# Side-chain replacements in a minibinder against FlgN

The target is the flagellar protein FlgN from Bacillota.

Target sequence: MASLMETIIDVLVKEEEAYRLLIELSKKKTPIIINNDLDGLAKITEEEQDVVSEIQKYEKLRMQTMKDIADVTNHTGEELKLPDLIDMMSSRPSEQGQLREIHDKLKVTLDNMKRINEQNRELLQNSIDMVNFEINLLQAARRAPETADYDKGAYSTGSIMGSGTKTFDSRS

Starting binder: MSEDSKKLAEAMGGLAEAIAILLKSDNPKIREAVKKIYTPERLKKRMLGFEAAFRIIEGLDNSEKYFKKLLKL

All structures and outcomes here are computed predictions, and none has been measured experimentally.

## Round 1

Changing binder Ala18 to Tyr, Leu71 to Tyr and Lys72 to Arg is expected to hurt. Tyr18 keeps alanine's contact with target Leu138, reaches Ile135 and hydrogen-bonds to Gln139. Tyr71 leans further onto target Leu110 and hydrogen-bonds to Asp111, while Arg72 trades a backbone hydrogen bond with target Lys81 for a salt bridge to Glu79. These mostly richer contacts do not explain the loss.

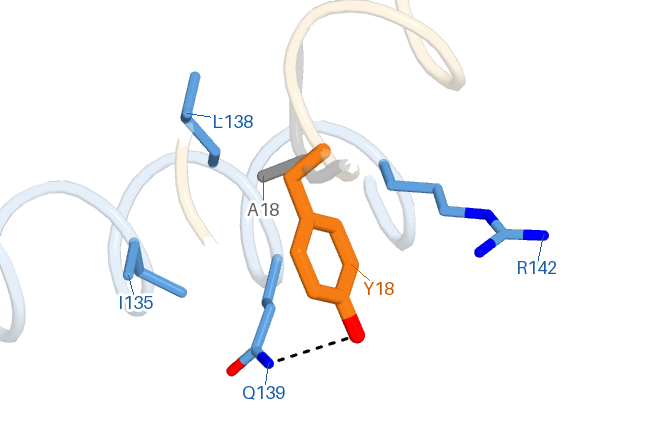
Ala18 to Tyr beside target Ile135, Leu138 and Gln139, with the old side chain gray, the new one orange and target residues blue. Dashes in these pictures mark polar contacts in a single prediction; the text goes by what most predictions agree on, which may be fewer bonds.

## Round 2

With Lys7 to Tyr, Arg46 to Phe and Leu60 to Ile, the binder ranks far lower. It can no longer be placed reliably. Lys7 had rested on target Ile128, and Leu60 on Asn117, Asn120 and Arg121. Phenylalanine cannot reproduce Arg46's salt bridge to target Glu134, one possible cause.

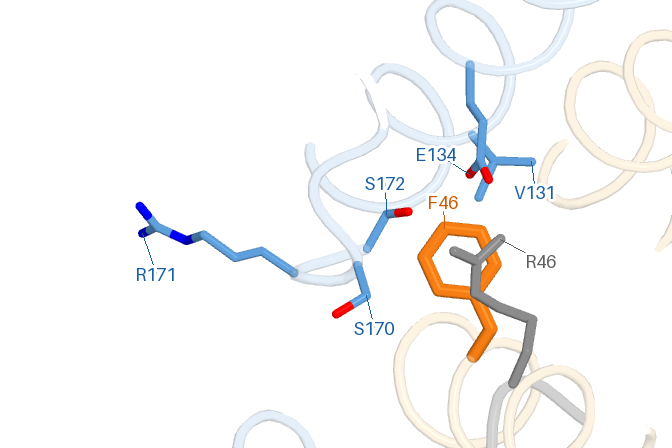
Arg46 to Phe, overlaid on the earlier pose, near target Val131 and Glu134.

## Round 3

Gly49 to Val, Phe50 to Met and Arg55 to Tyr, all in the binder's third helix, are strongly disfavored by the calculation. The pose shifts: Met50 meets target Leu124, Ser127 and Ile128 instead of Val131, and Tyr55 loses a faint contact with Ala42. Val49 grazes target Asn36, Leu38 and Leu41, where glycine brushed only Asn36. Binder Ile56 also leaves target Leu41 and Leu124, suggesting disrupted hydrophobic packing.

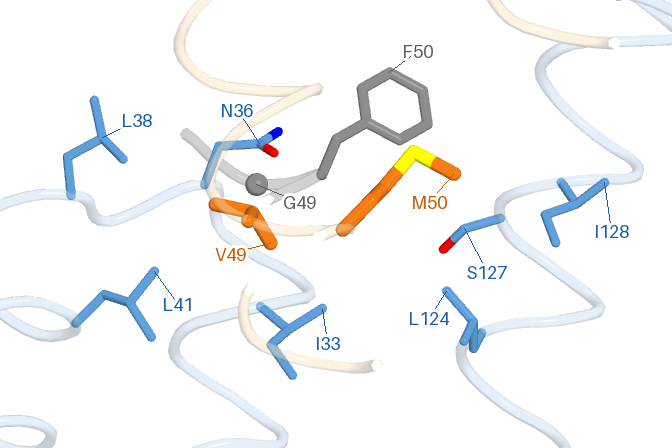
Phe50 to Met and Gly49 to Val, with the old binder overlaid on the new pose, near target Leu38, Leu41, Leu124 and Ile128.

## Round 4

Replacing Ile21 with Ala, Arg46 with Tyr and Ile56 with Asp is expected to reduce affinity sharply. No dependable binding arrangement emerges. Alanine shortens the side chain that met target Arg142, tyrosine removes the charge paired with Glu134, and aspartate puts a charge where isoleucine sat among Ile33, Leu41 and Leu124. Any of these could contribute.

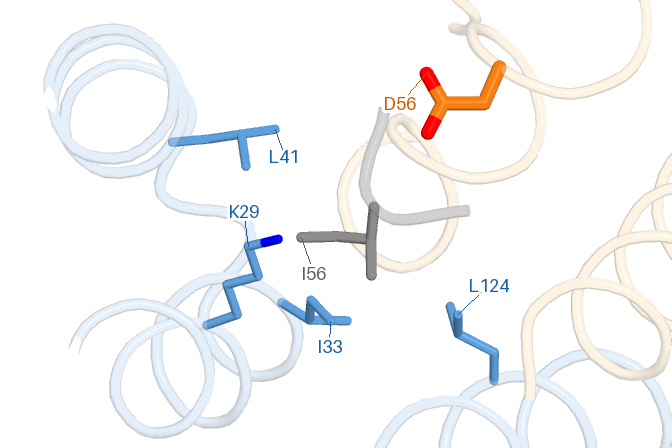
Ile56 to Asp, overlaid on the earlier pose, near target Ile33, Leu41 and Leu124.

## Round 5

Asn27 to Asp, in a binder loop, ranks lower. Neither side chain touches the target consistently. Binder Tyr38 stops resting against target Glu134, and Tyr66 against Gln56, so the effect may be indirect.

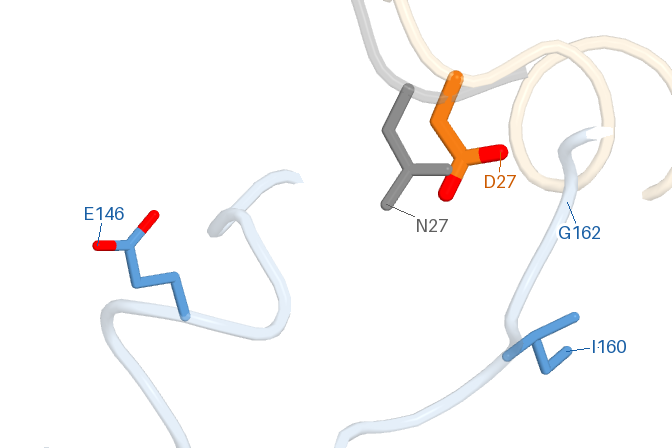
Asn27 to Asp, with target Glu146, Ile160 and Gly162.

## Round 6

Leu60 to Met, in the binder's third helix, is expected to enhance affinity. Like leucine, methionine lies against target Asn117, Asn120 and Arg121. Its flexible, unbranched chain may let its neighbors settle: binder Glu64 gains a hydrogen bond to target Asn117, Phe67 gains a backbone hydrogen bond to Tyr19, and Tyr66 reaches Glu59. Met60 is carried forward.

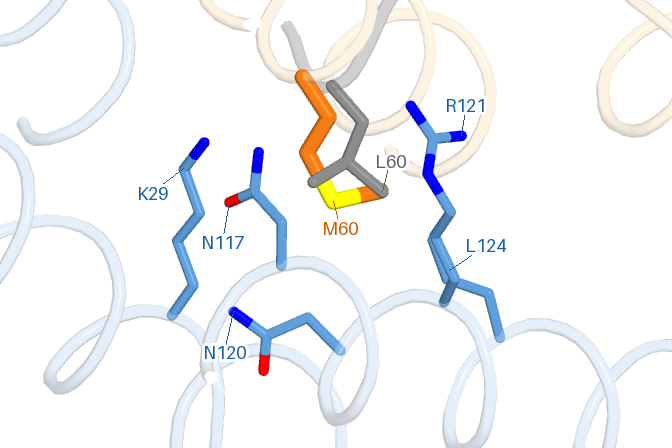
Leu60 to Met beside target Asn117, Asn120 and Arg121.

## Round 7

The calculation favors Glu51 to Lys, Leu71 to Glu and Leu73 to Ala over the best design so far. Binder position 51 makes no lasting contact either way. Glu71 still touches target Leu110, but gives up a backbone hydrogen bond to Lys107 and sits near the like-charged Asp111. Ala73 only skims target Arg62 and Leu82, where leucine rested.

Binder Lys72 gains a backbone hydrogen bond to target Lys81, while Lys69 loses its salt bridge to Glu59. These contacts do not readily explain the gain, and no single replacement can be credited. All three are kept.

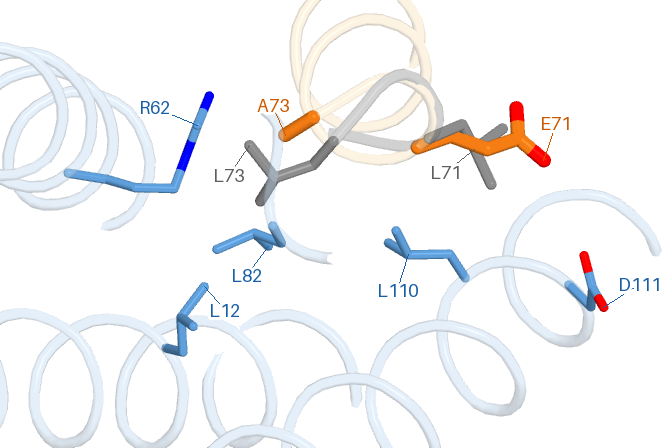
Leu73 to Ala and Leu71 to Glu, with target Arg62, Leu82, Leu110 and Asp111.

## Round 8

Asp4 to Tyr, in the binder's first helix, is expected to hurt. The ring lies against target Arg121 and Gln125, but this apparently does not repay the loss of aspartate's salt bridge to Arg121.

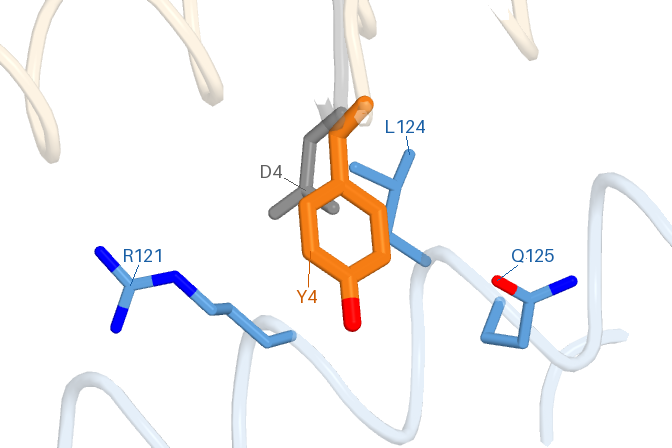
Asp4 to Tyr beside target Arg121 and Gln125.

## Round 9

Ala52 to Glu, Arg55 to Glu and Glu64 to Arg together rank far below the best design so far. The binder adopts a different pose, with Glu52 grazing target Thr45 instead of Leu38 and Leu41, and Glu55 out of regular contact. Reversing the charge at position 64 removes a salt bridge to target Arg121 and leaves arginine by Leu110 and the positive Lys114, a plausible part of the penalty.

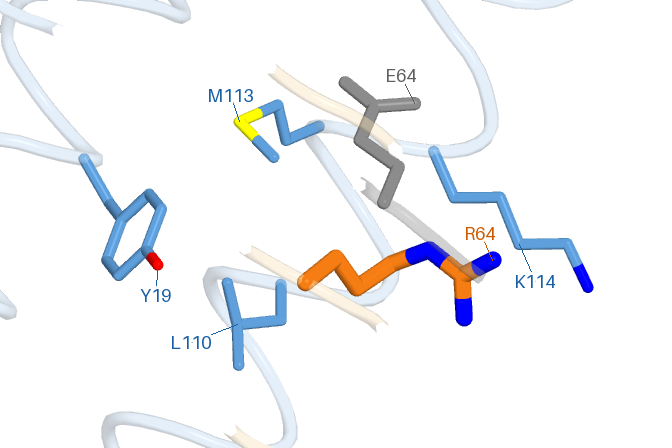
Glu64 to Arg, with the old binder overlaid on the new pose, near target Leu110 and Lys114.

## Round 10

Changing binder Asp4 to His is disfavored by the calculation. Histidine touches target Arg121 without forming a salt bridge, and contacts gained elsewhere, such as binder Lys7 with target Ile128, do not compensate. As with tyrosine, the missing negative charge is the likely cause.

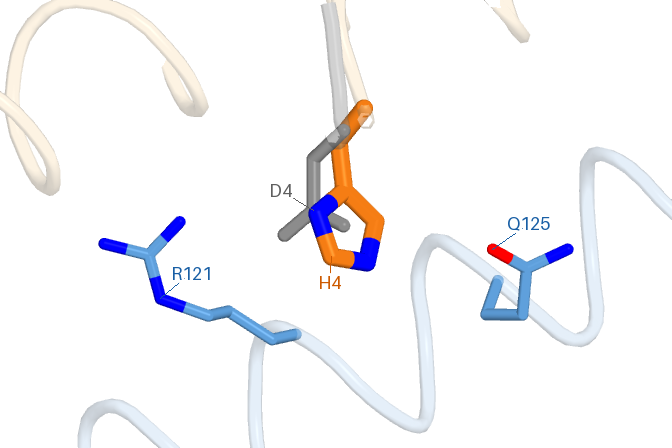
Asp4 to His beside target Arg121 and Gln125.

## Round 11

Binder Phe50 to Trp is expected to reduce affinity. Phenylalanine rests on target Val131, whereas tryptophan finds no stable partner. The larger ring probably fits this spot poorly.

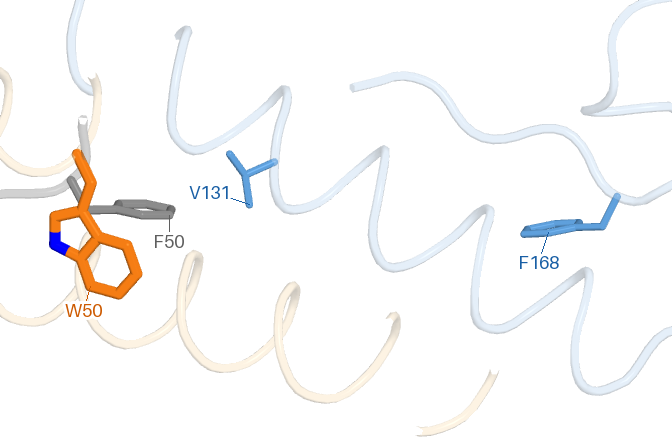
Phe50 to Trp, with target Val131 and Phe168.

## Round 12

Leu15 to Ile, Ala33 to Glu and Ala53 to Arg leave the binder's rank about the same. Ile15 preserves leucine's contacts with target Val131, Glu134 and Ile135. Glu33 loses alanine's contact with target Tyr155, while Arg53 leans further onto Leu124 and hydrogen-bonds to Ser127. The effects may cancel or simply be small, and none of the replacements is kept.

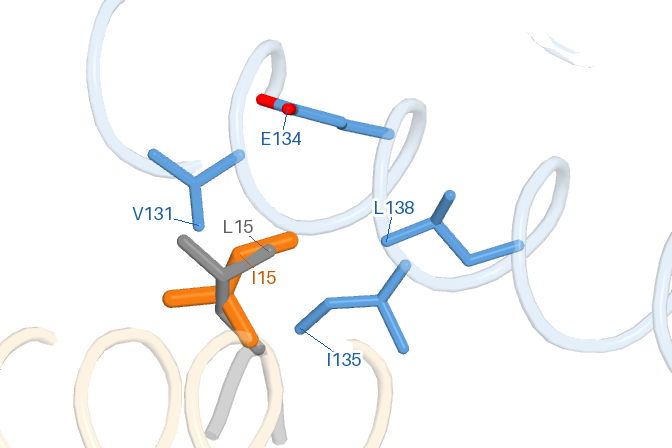
Leu15 to Ile beside target Val131, Glu134 and Ile135.

## Round 13

Leu8 to Met, Leu15 to Asn and Glu71 to Arg are expected to hurt badly. The binder's placement becomes uncertain. Leu8 had covered target Ile128, and polar asparagine may be a poor substitute for Leu15 against Val131 and Ile135. Arg71 removes the like-charge pairing with target Asp111, but any benefit is hidden in this combination.

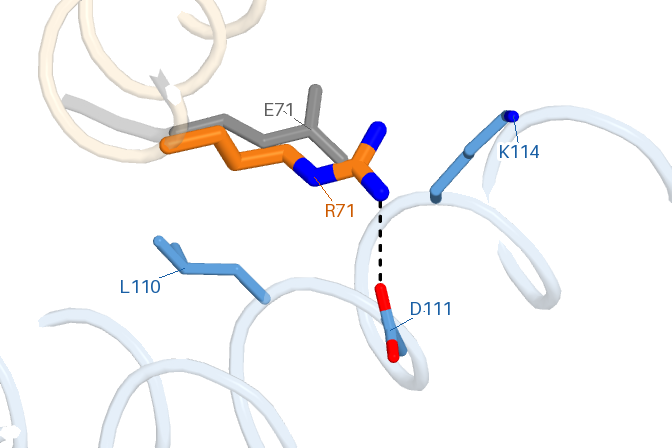
Glu71 to Arg, with target Leu110, Asp111 and Lys114.

## Round 14

Lys7 to Trp, in the binder's first helix, ranks much lower. Lysine only brushed target Gln125 and Ile128, while tryptophan sits against Ile128. The contacts do not account for so large a drop, though the tyrosine in round 2 also belonged to a much lower-ranked design.

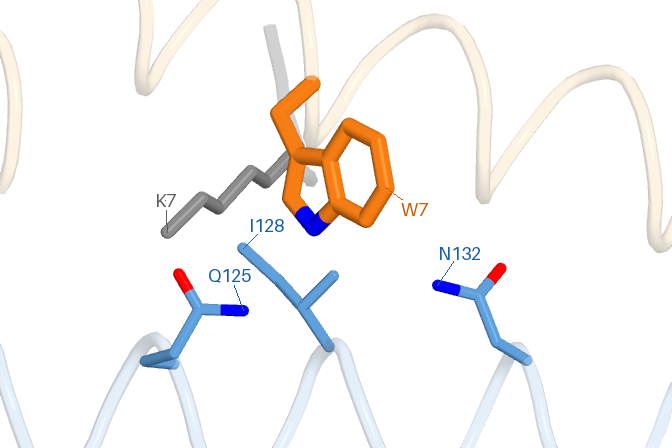
Lys7 to Trp near target Gln125, Ile128 and Asn132.

## Round 15

The calculation strongly disfavors binder Arg46 to Tyr, Met60 to Asp and Ala73 to Ile. No reliable pose is found. The salt bridge to target Glu134 is again removed, a short charged side chain replaces methionine by Asn117 and Arg121, and bulk returns near Arg62 and Leu82. Every design lacking Arg46 has lost its pose, but always with other replacements present.

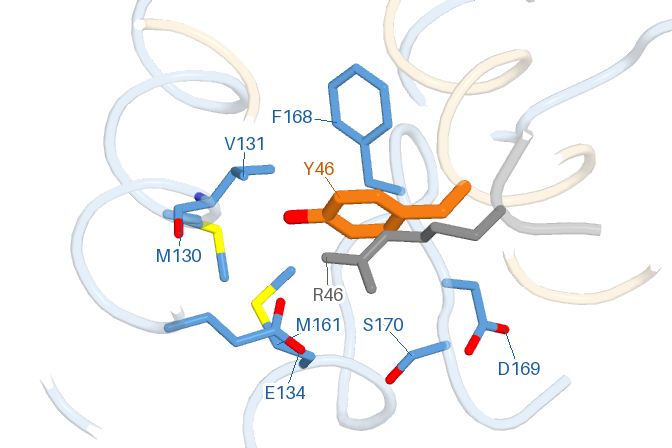
Arg46 to Tyr, overlaid on the earlier pose, near target Met130, Val131 and Glu134.

## Round 16

Leu15 to Tyr is expected to make little difference. Tyrosine covers the same target residues, Val131, Glu134 and Ile135, although binder Ala11 loses touch with Val131. The site seems to accept various large, mostly nonpolar side chains. Leucine stays.

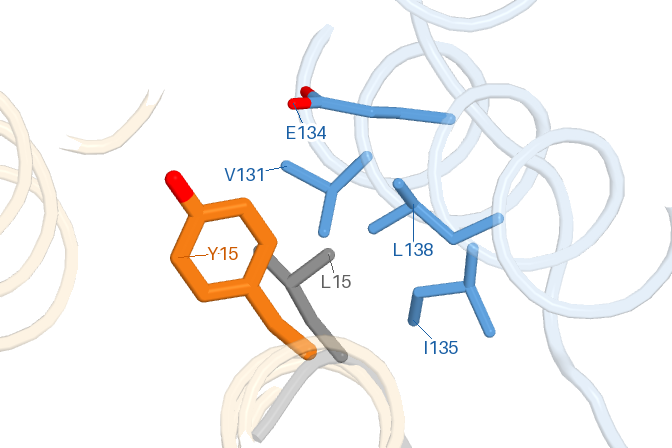
Leu15 to Tyr beside target Val131, Glu134 and Ile135.

## Round 17

With binder Phe67 changed to Trp, the design ranks about level with the best design so far. Both rings lie against target Tyr19, Met113 and Lys114, and the backbone hydrogen bond to Tyr19 survives. The extra bulk brings no new partner, and phenylalanine is retained.

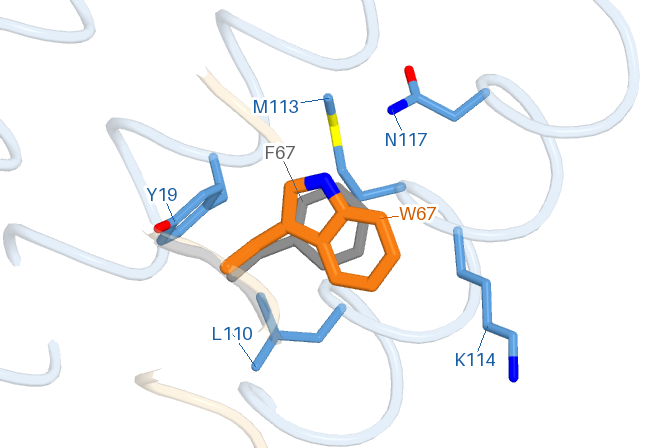
Phe67 to Trp beside target Tyr19, Met113 and Lys114.

## What FlgN wants from a binder

The best design overall comes from round 7 and carries Glu51 to Lys, Leu60 to Met, Leu71 to Glu and Leu73 to Ala. It ranks far higher than the start, with a confidently predicted interface.

Final binder: MSEDSKKLAEAMGGLAEAIAILLKSDNPKIREAVKKIYTPERLKKRMLGFKAAFRIIEGMDNSEKYFKKLEKA

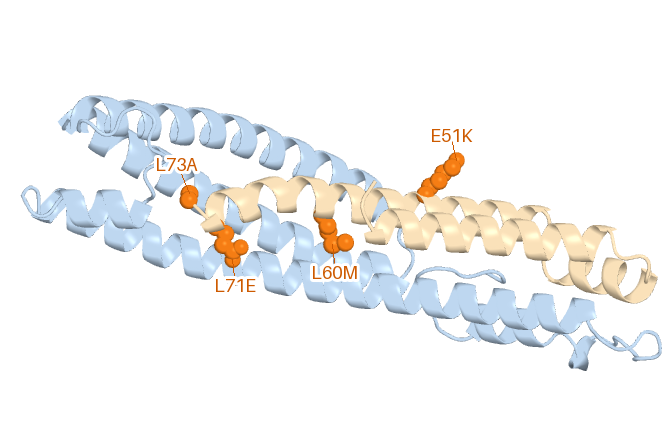
The final complex, with the target pale blue, the binder pale orange and side chains that differ from the start as orange spheres.

The predictions favor nonpolar side chains along the binder's first and third helices. Leu8, Ala11, Leu15, Ala18, Leu22 and Phe50 cover the target stretch from Ile128 to Arg142. Binder Ile56 sits among target Ile33, Leu41 and Leu124, while Phe67 and Leu70 meet Tyr19. Binder position 15 tolerates leucine or tyrosine, and position 67 phenylalanine or tryptophan. Methionine is preferred to leucine at position 60, the only gain traced to a single replacement.

They also favor complementary charges: binder Asp4, Asp61 and Glu64 around target Arg121, and binder Arg46 opposite target Glu134. The evidence is clearest for Asp4, which was replaced on its own.

The calculation argues against tryptophan at binder positions 7 and 50, aspartate at 27 and giving up the acid at 4. Less certainly, since they were tried only in combinations, it argues against polar residues at 15, 56 and 60, aromatics at 46 and a positive charge at 64. Added bulk and added contacts do not by themselves improve predicted affinity for this target.